The target is a TerB family tellurite resistance protein from Winogradskyella.

Target sequence: MSEELLTRLGCLFYAIAKADNNLSFHEYFKLTEILEKHWQHIGETNIAYIKSKFNTLQENNAAAAACFNAFLEFLHQYPNLFDDEFKTLILKTANEIAYAYAKINKSELNFMARLSLEFKK

Starting minibinder sequence: SETLRRIEEIGDIQQKLRYQLAKAEKEKEEHPEKAEKYDRIIRGIERKLRPVADIFFDLYLAL

Predicted starting complex, target first:
């Protein structure tokens, strides 16, 4: 996997986790558990790279919408990287992040619906 | 669409459960001597939340 693809996946997962602006540093373990569950096939180094990008975005308090759009821009530029199996894995991972990180607000539902619709274009 | 409407309806249910969860977690922090009571309540709410997450995934796939 390219570093740019791993970076853009980090942007997406951060945007879902940050959607209602209540992302805490104590919740980092949730991302680790989710990635180890679903992404073992890409190897520990690539998983660590995604986590590192998520962490940097959180440390910088990056805007969720900008990070979500950064993933969509990459998807539009390189659609051939995203076959149906990979799209399903990404959507399932994002849904688990939404479940694990969401608070009282429903802000993540908009991102999740948009992600699914973009994958079907 | 009907799928988007169902996402919103299930989102309202999830929001109510999460409000109850946040309230129980706050009570646990304020009353550490009752931690076992609030952990049981929290686990009960979490058991209700998990099926909701699976429903969302199916709805996103159906969009």
């Amino acid at each position: 996997m390219s570093e740019e693809l791993l970076t853009r996946l980090g942007c997406l997962f951060y945007a879902i986790a940050k959607a209602d602006n209540n992302l805490s540093f104590h919740e980092y373990f949730k991302l680790t558990e989710i990635l180890e569950k679903h992404w073992q096939h890409i190897g520990e180094t690539n998983i660590a790279y995604i986590k590192s990008k998520f962490n940097t975005l959180q440390e910088n308090n990056a805007a969720a919408a900008a990070c979500f759009n950064a993933f969509l821009e990459f998807l539009h530029q390189y659609p051939n990287l995203f076959d149906d199996e990979f799209k399903t894995l990404i959507l399932k991972t994002a849904n688990e992040i939404a479940y694990a990180y969401a608070k009282i607000n429903k802000s993540e539902l908009n991102f999740m619906a948009r992600l699914s619709l973009e994958f079907k274009k | 669409s009907e799928t988007l409407r169902r996402i919103e309806e299930i989102g309202d249910i999830q929001q109510k459960l999460r409000y109850q969860l946040a309230k129980a977690e706050k009570e646990k922090e304020e009353h550490p001597e009752k931690a076992e009571k609030y952990d049981r309540i929290i686990r009960g709410i979490e058991r209700k939340l998990r099926p909701v997450a699976d429903i969302f995934f199916d709805l996103y796939l159906a969009l």

Every structure here is predicted, and every binding outcome is inferred from those predictions rather than measured.

## Design 1: positions 8 and 19

With Glu8→Ile and Tyr19→Arg in the binder's first helix, predicted affinity falls sharply. The original residues only graze target Lys106 and Ile104, respectively, yet the variant cannot be placed reliably. Losing a negative charge near Lys106 may contribute, but the two effects cannot be separated. The starting sequence remains the working design.

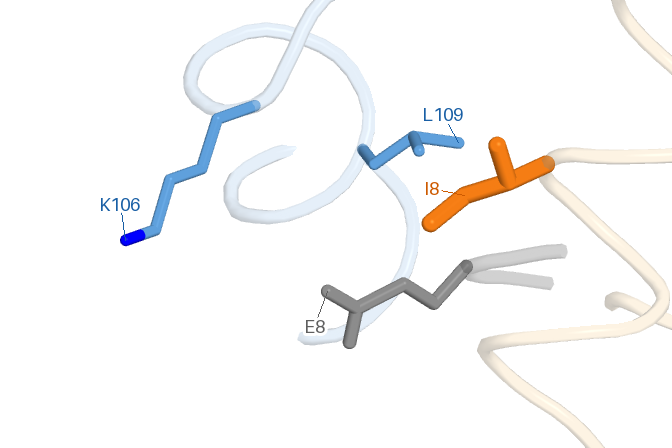
Glu8→Ile beside target Lys106 and Leu109, with the old side chain gray, the new one orange and target residues blue. Only one of the repeated predictions is pictured each time, with dashes for its possible hydrogen bonds; the text goes by what most predictions agree on, which may be fewer bonds.

## Design 2: positions 12, 14 and 49

Asp12→Ser, Gln14→Leu and Leu49→Gly together bring a large fall in predicted affinity, and are discarded. No dependable binding mode emerges. Serine cannot reproduce Asp12's salt bridge to target Lys106. Gln14 and Leu49 only brush target Glu108 and Tyr99, although flexible glycine could also destabilize the second helix.

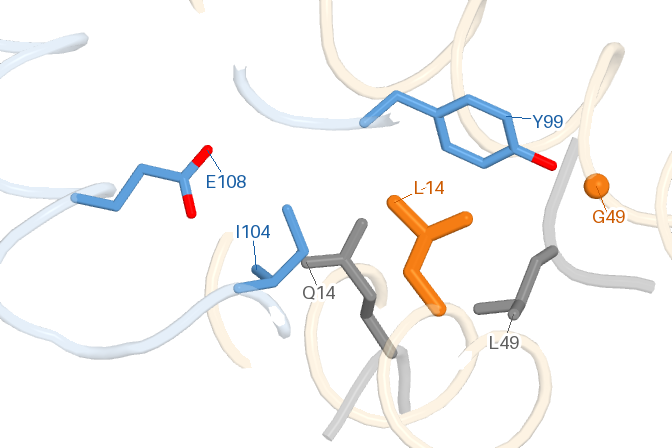
Gln14→Leu and Leu49→Gly with target Tyr99, Ile104 and Glu108.

## Design 3: positions 11, 57 and 63

This design combines Gly11→Glu, Phe57→Glu and Leu63→Tyr, and predicted affinity falls steeply. In the working design, Phe57 rests against target Leu91, Lys92 and Asn95, while the terminal Leu63 covers target Ala113 and Leu117. The variant's placement is uncertain. A charge replacing the phenyl ring is plausibly costly, as is added bulk where Gly11 skims target Lys106 and Leu109. None is kept.

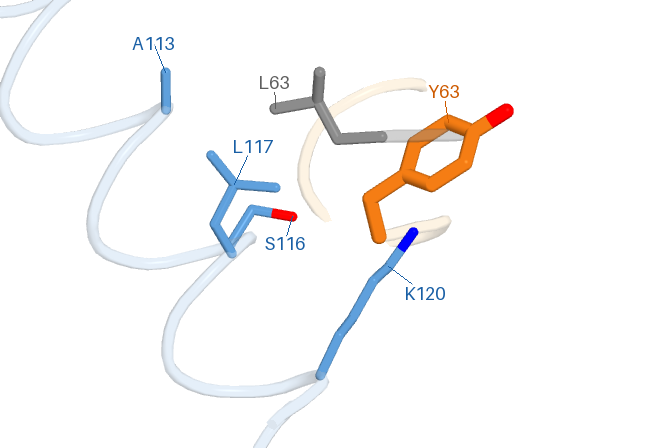
Leu63→Tyr, overlaid on the earlier pose, with target Ala113, Ser116, Leu117 and Lys120.

## Design 4: position 23

Lys23→Arg, in the first helix, makes predicted affinity rise. Neither side chain touches the target consistently, and the one new feature, binder Asp54 approaching target Glu96, pairs like charges. The contacts do not explain the gain. Arg23 enters the working design.

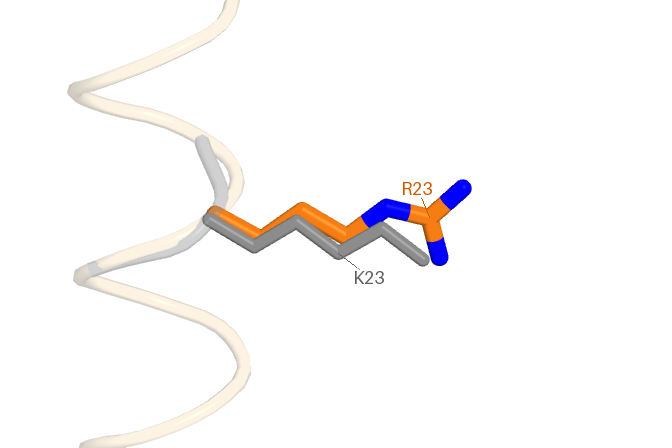
Lys23→Arg, with no target residue near enough to draw.

## Design 5: positions 8 and 58

After Glu8→Asp and Asp58→Glu, predicted affinity rises. Whereas Glu8 hardly meets target Lys106, Asp8 forms a salt bridge with it and adds a hydrogen bond through its own backbone. The shorter side chain may position the charge better. Position 58 has no lasting contact either way, so Asp8 is the likelier contributor, though it is not tested alone. Both replacements carry forward.

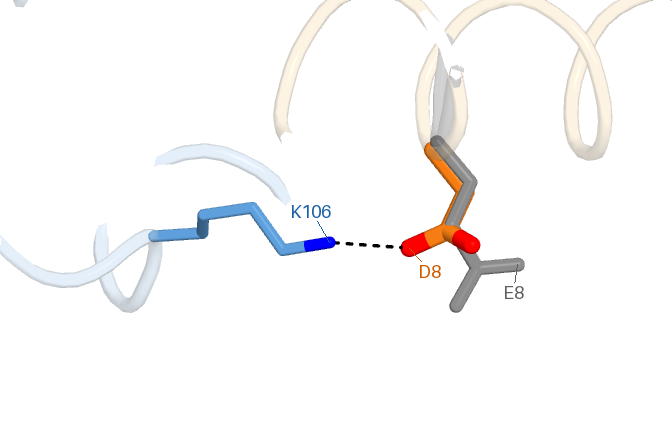
Glu8→Asp beside target Lys106.

## Design 6: positions 8 and 63

Pairing Asp8→Tyr with Leu63→Gln causes a large fall in predicted affinity. The complex is no longer well defined. Tyrosine lacks the charge that pairs with target Lys106, and polar glutamine probably suits target Ala113 and Leu117 less well than leucine. The working design stands.

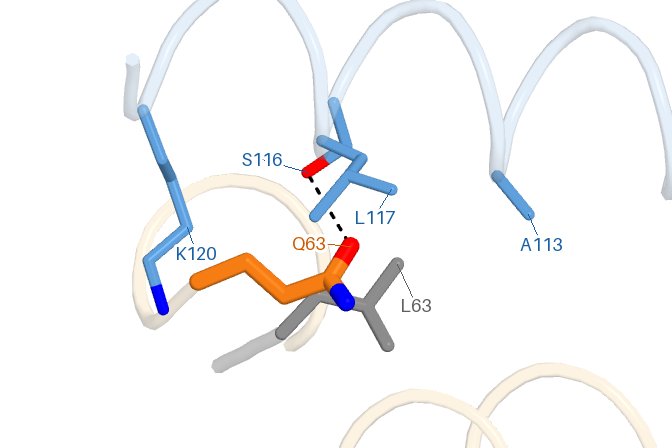
Leu63→Gln with target Ala113, Ser116, Leu117 and Lys120.

## Design 7: positions 14, 51 and 56

The replacements are Gln14→Asn, Pro51→Ile and Phe56→Leu, and predicted affinity rises. Gln14 by now hydrogen-bonds to target Glu108, which the shorter Asn14 scarcely reaches. Leu56 preserves the packing against target Leu109, and binder Arg18 gains contact with target Ile104. Position 51 makes no steady contact, but removing a proline may stabilize the second helix. No single replacement can be credited, and all three join the working design.

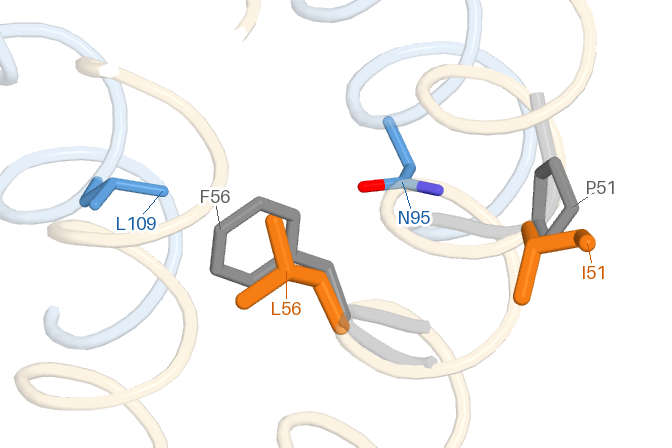
Phe56→Leu and Pro51→Ile with target Asn95 and Leu109.

## Design 8: positions 49 and 63

With Leu49→Phe and Leu63→Ile, predicted affinity falls far below that of the working design. Phe49 gains packing on target Tyr99 and Lys103. Ile63 still meets target Leu117, but loses Ala113 and its backbone hydrogen bond to Lys120. Contacts along the first helix also shift. The larger ring may displace the binder, or isoleucine's branching may fit the terminus poorly. Both are dropped.

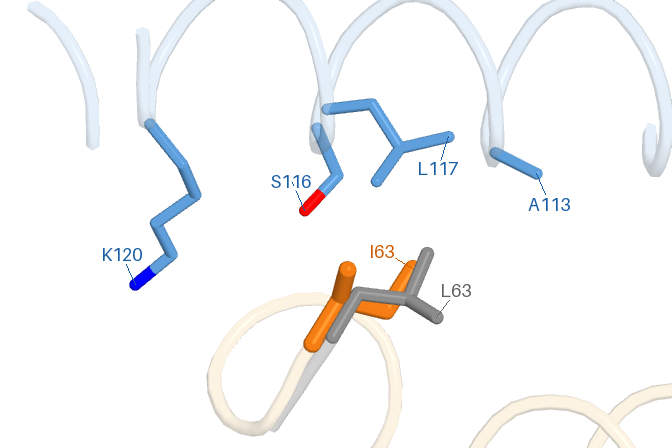
Leu63→Ile with target Ala113, Ser116, Leu117 and Lys120.

## Design 9: positions 15 and 57

Gln15→Asn accompanies Phe57→Arg, and predicted affinity falls sharply. The prediction settles on no convincing arrangement. Asparagine may be too short for Gln15's hydrogen bond to the backbone of target Ile104, while arginine would bring positive charge against target Leu91 and Lys92. Neither is retained.

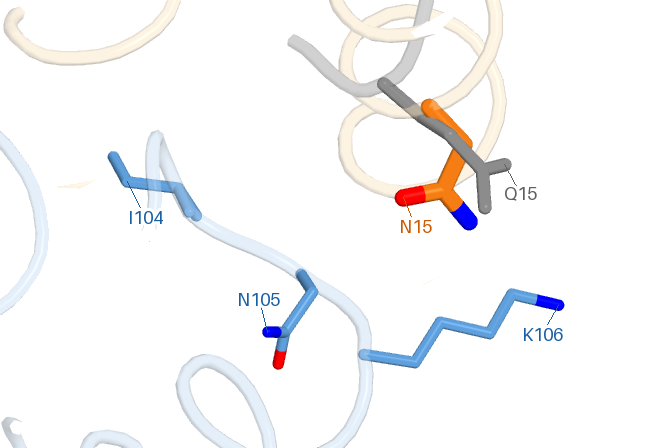
Gln15→Asn with target Ile104, Asn105 and Lys106.

## Design 10: position 53

Ala53→Pro alone produces a steep fall in predicted affinity. Proline keeps alanine's backbone hydrogen bond to target Asn95 and its packing on Tyr99, and also reaches Ile104. Meanwhile, binder Gln15 loses hold of target Ile104. Because proline lacks the amide hydrogen that a helix needs, distortion of the second helix is a reasonable explanation. Ala53 stays.

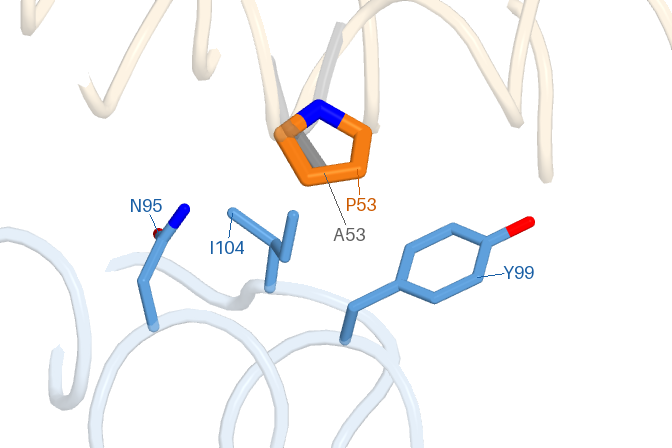
Ala53→Pro with target Asn95, Tyr99 and Ile104.

## Design 11: positions 8 and 60

When Asp8→Ser joins Tyr60→Gln, predicted affinity falls greatly. Ser8 gives up the salt bridge to target Lys106. Gln60 still contacts target Met112, Ala113 and Ser116, but lacks the tyrosine's packing on Asn95. Either the lost charge or the lost ring could be responsible, and both replacements are set aside.

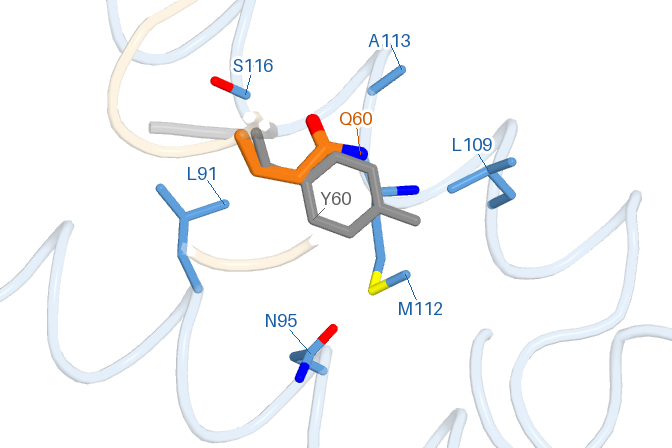
Tyr60→Gln amid target residues including Asn95, Met112, Ala113 and Ser116.

## Design 12: position 15

Gln15→Glu leaves predicted affinity about level. Glutamate hydrogen-bonds to the target backbone at Lys106 instead of Ile104, while binder Asn14 bonds to it at Lys103 and Ile104. Binder Arg18 loses its bond to target Tyr99. That loss and position 15's release of Ile104 also occur in designs 8 and 10, so they seem insufficient to explain those falls. The working design keeps Gln15.

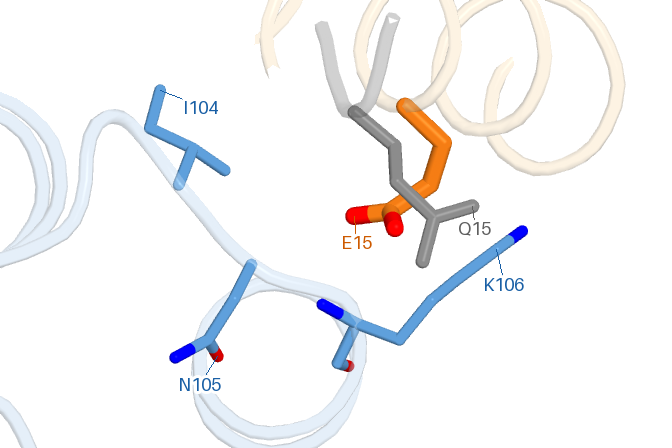
Gln15→Glu with target Ile104, Asn105 and Lys106.

## Design 13: positions 18 and 57

Arg18→Glu and Phe57→Gln lead to a large fall in predicted affinity. Arg18 donates hydrogen bonds to the backbone of target Tyr99 and Ala102; glutamate cannot, and bonds at Ile104 instead. Gln57 gains a hydrogen bond to target Asn95 but leaves Leu91. The new polar contacts apparently fail to compensate, and the pair is rejected.

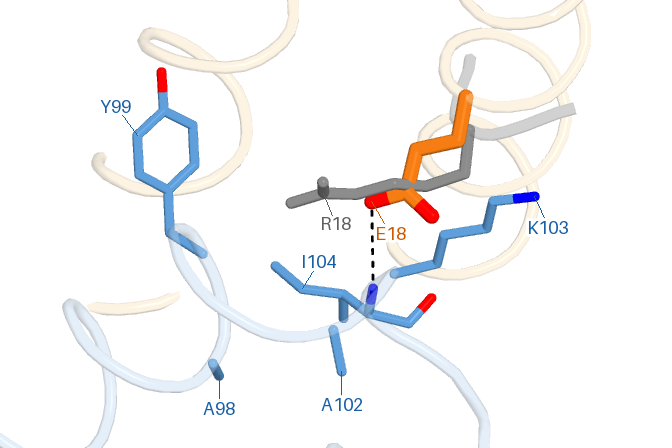
Arg18→Glu with target Ala98, Tyr99, Ala102, Lys103 and Ile104.

## Design 14: position 4

Following Leu4→Ile, predicted affinity is essentially unchanged. Leu4, early in the first helix, only grazes target Ala113, and isoleucine makes no persistent contact. So marginal a contact probably contributes little. Leu4 remains.

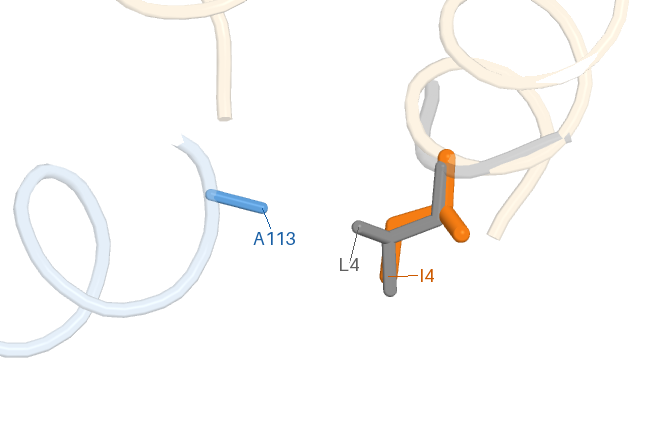
Leu4→Ile near target Ala113.

## Design 15: positions 53, 54 and 57

The second helix receives Ala53→Leu, Asp54→Ser and Phe57→Tyr, and predicted affinity falls sharply. Leu53 lies against target Asn95 and Tyr99 but loses the backbone hydrogen bond to Asn95. Ser54 removes a repulsion with target Glu96, yet binder Arg50 loses its salt bridge to that residue. Tyr57 keeps phenylalanine's partners. Extra bulk at 53 or 57 may shift the helix, consistent with binder Tyr60 leaving target Ala113. None is adopted.

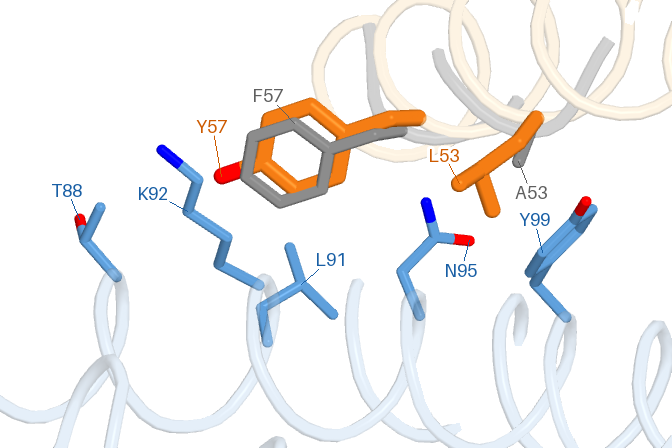
Phe57→Tyr and Ala53→Leu with target Thr88, Leu91, Lys92, Asn95 and Tyr99.

## Design 16: position 6

With Arg6→Lys, predicted affinity holds roughly steady. Both residues are positive and neither engages the target consistently, which probably makes the exchange neutral. The working design retains Arg6.

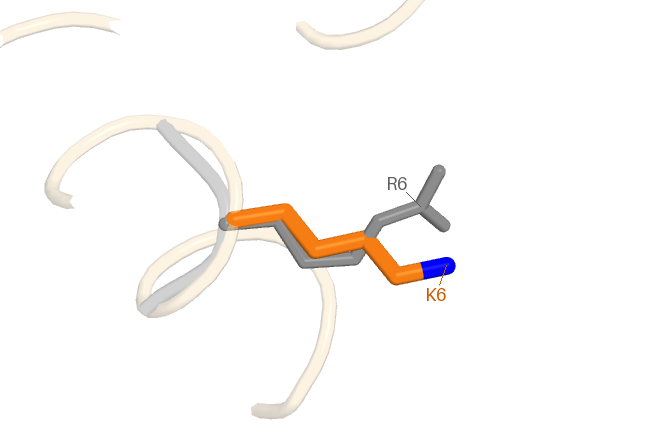
Arg6→Lys, with no target residue close enough to show.

## What the target favors

The best design is design 7, whose predicted affinity is far above that of the start. It carries Glu8→Asp, Gln14→Asn, Lys23→Arg, Pro51→Ile, Phe56→Leu and Asp58→Glu.

Final sequence: SETLRRIDEIGDINQKLRYQLARAEKEKEEHPEKAEKYDRIIRGIERKLRIVADILFELYLAL

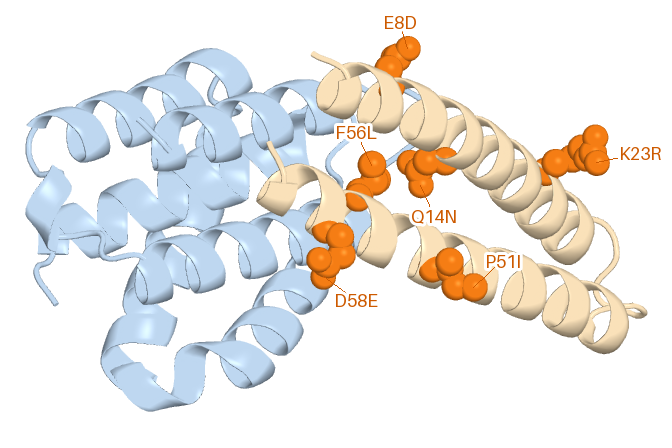
The final complex, with the target pale blue, the binder pale orange and side chains that differ from the start as orange spheres.

On the binder's first helix, the predictions favor polar partners for the target loop from Ala102 to Lys106. Asp8 and Asp12 pair with the target's Lys106, Arg18 donates hydrogen bonds to the target backbone, and position 15 accepts glutamine or glutamate.

On the second helix and terminus, they favor mostly nonpolar packing: small Ala53 against target Tyr99, Leu56 against Leu109, Phe57 and Leu61 against Leu91, Tyr60 across Asn95, Met112 and Ala113, and Leu63 against Ala113 and Leu117. Binder Arg50 adds a salt bridge to target Glu96, and Arg23 is preferred without an evident contact.

The predictions disfavor proline at 53. They also argue against removing the acids at 8 and 12, reversing the charge at 18, or replacing Phe57, Tyr60 or Leu63, although these warnings rest on designs with several replacements at once.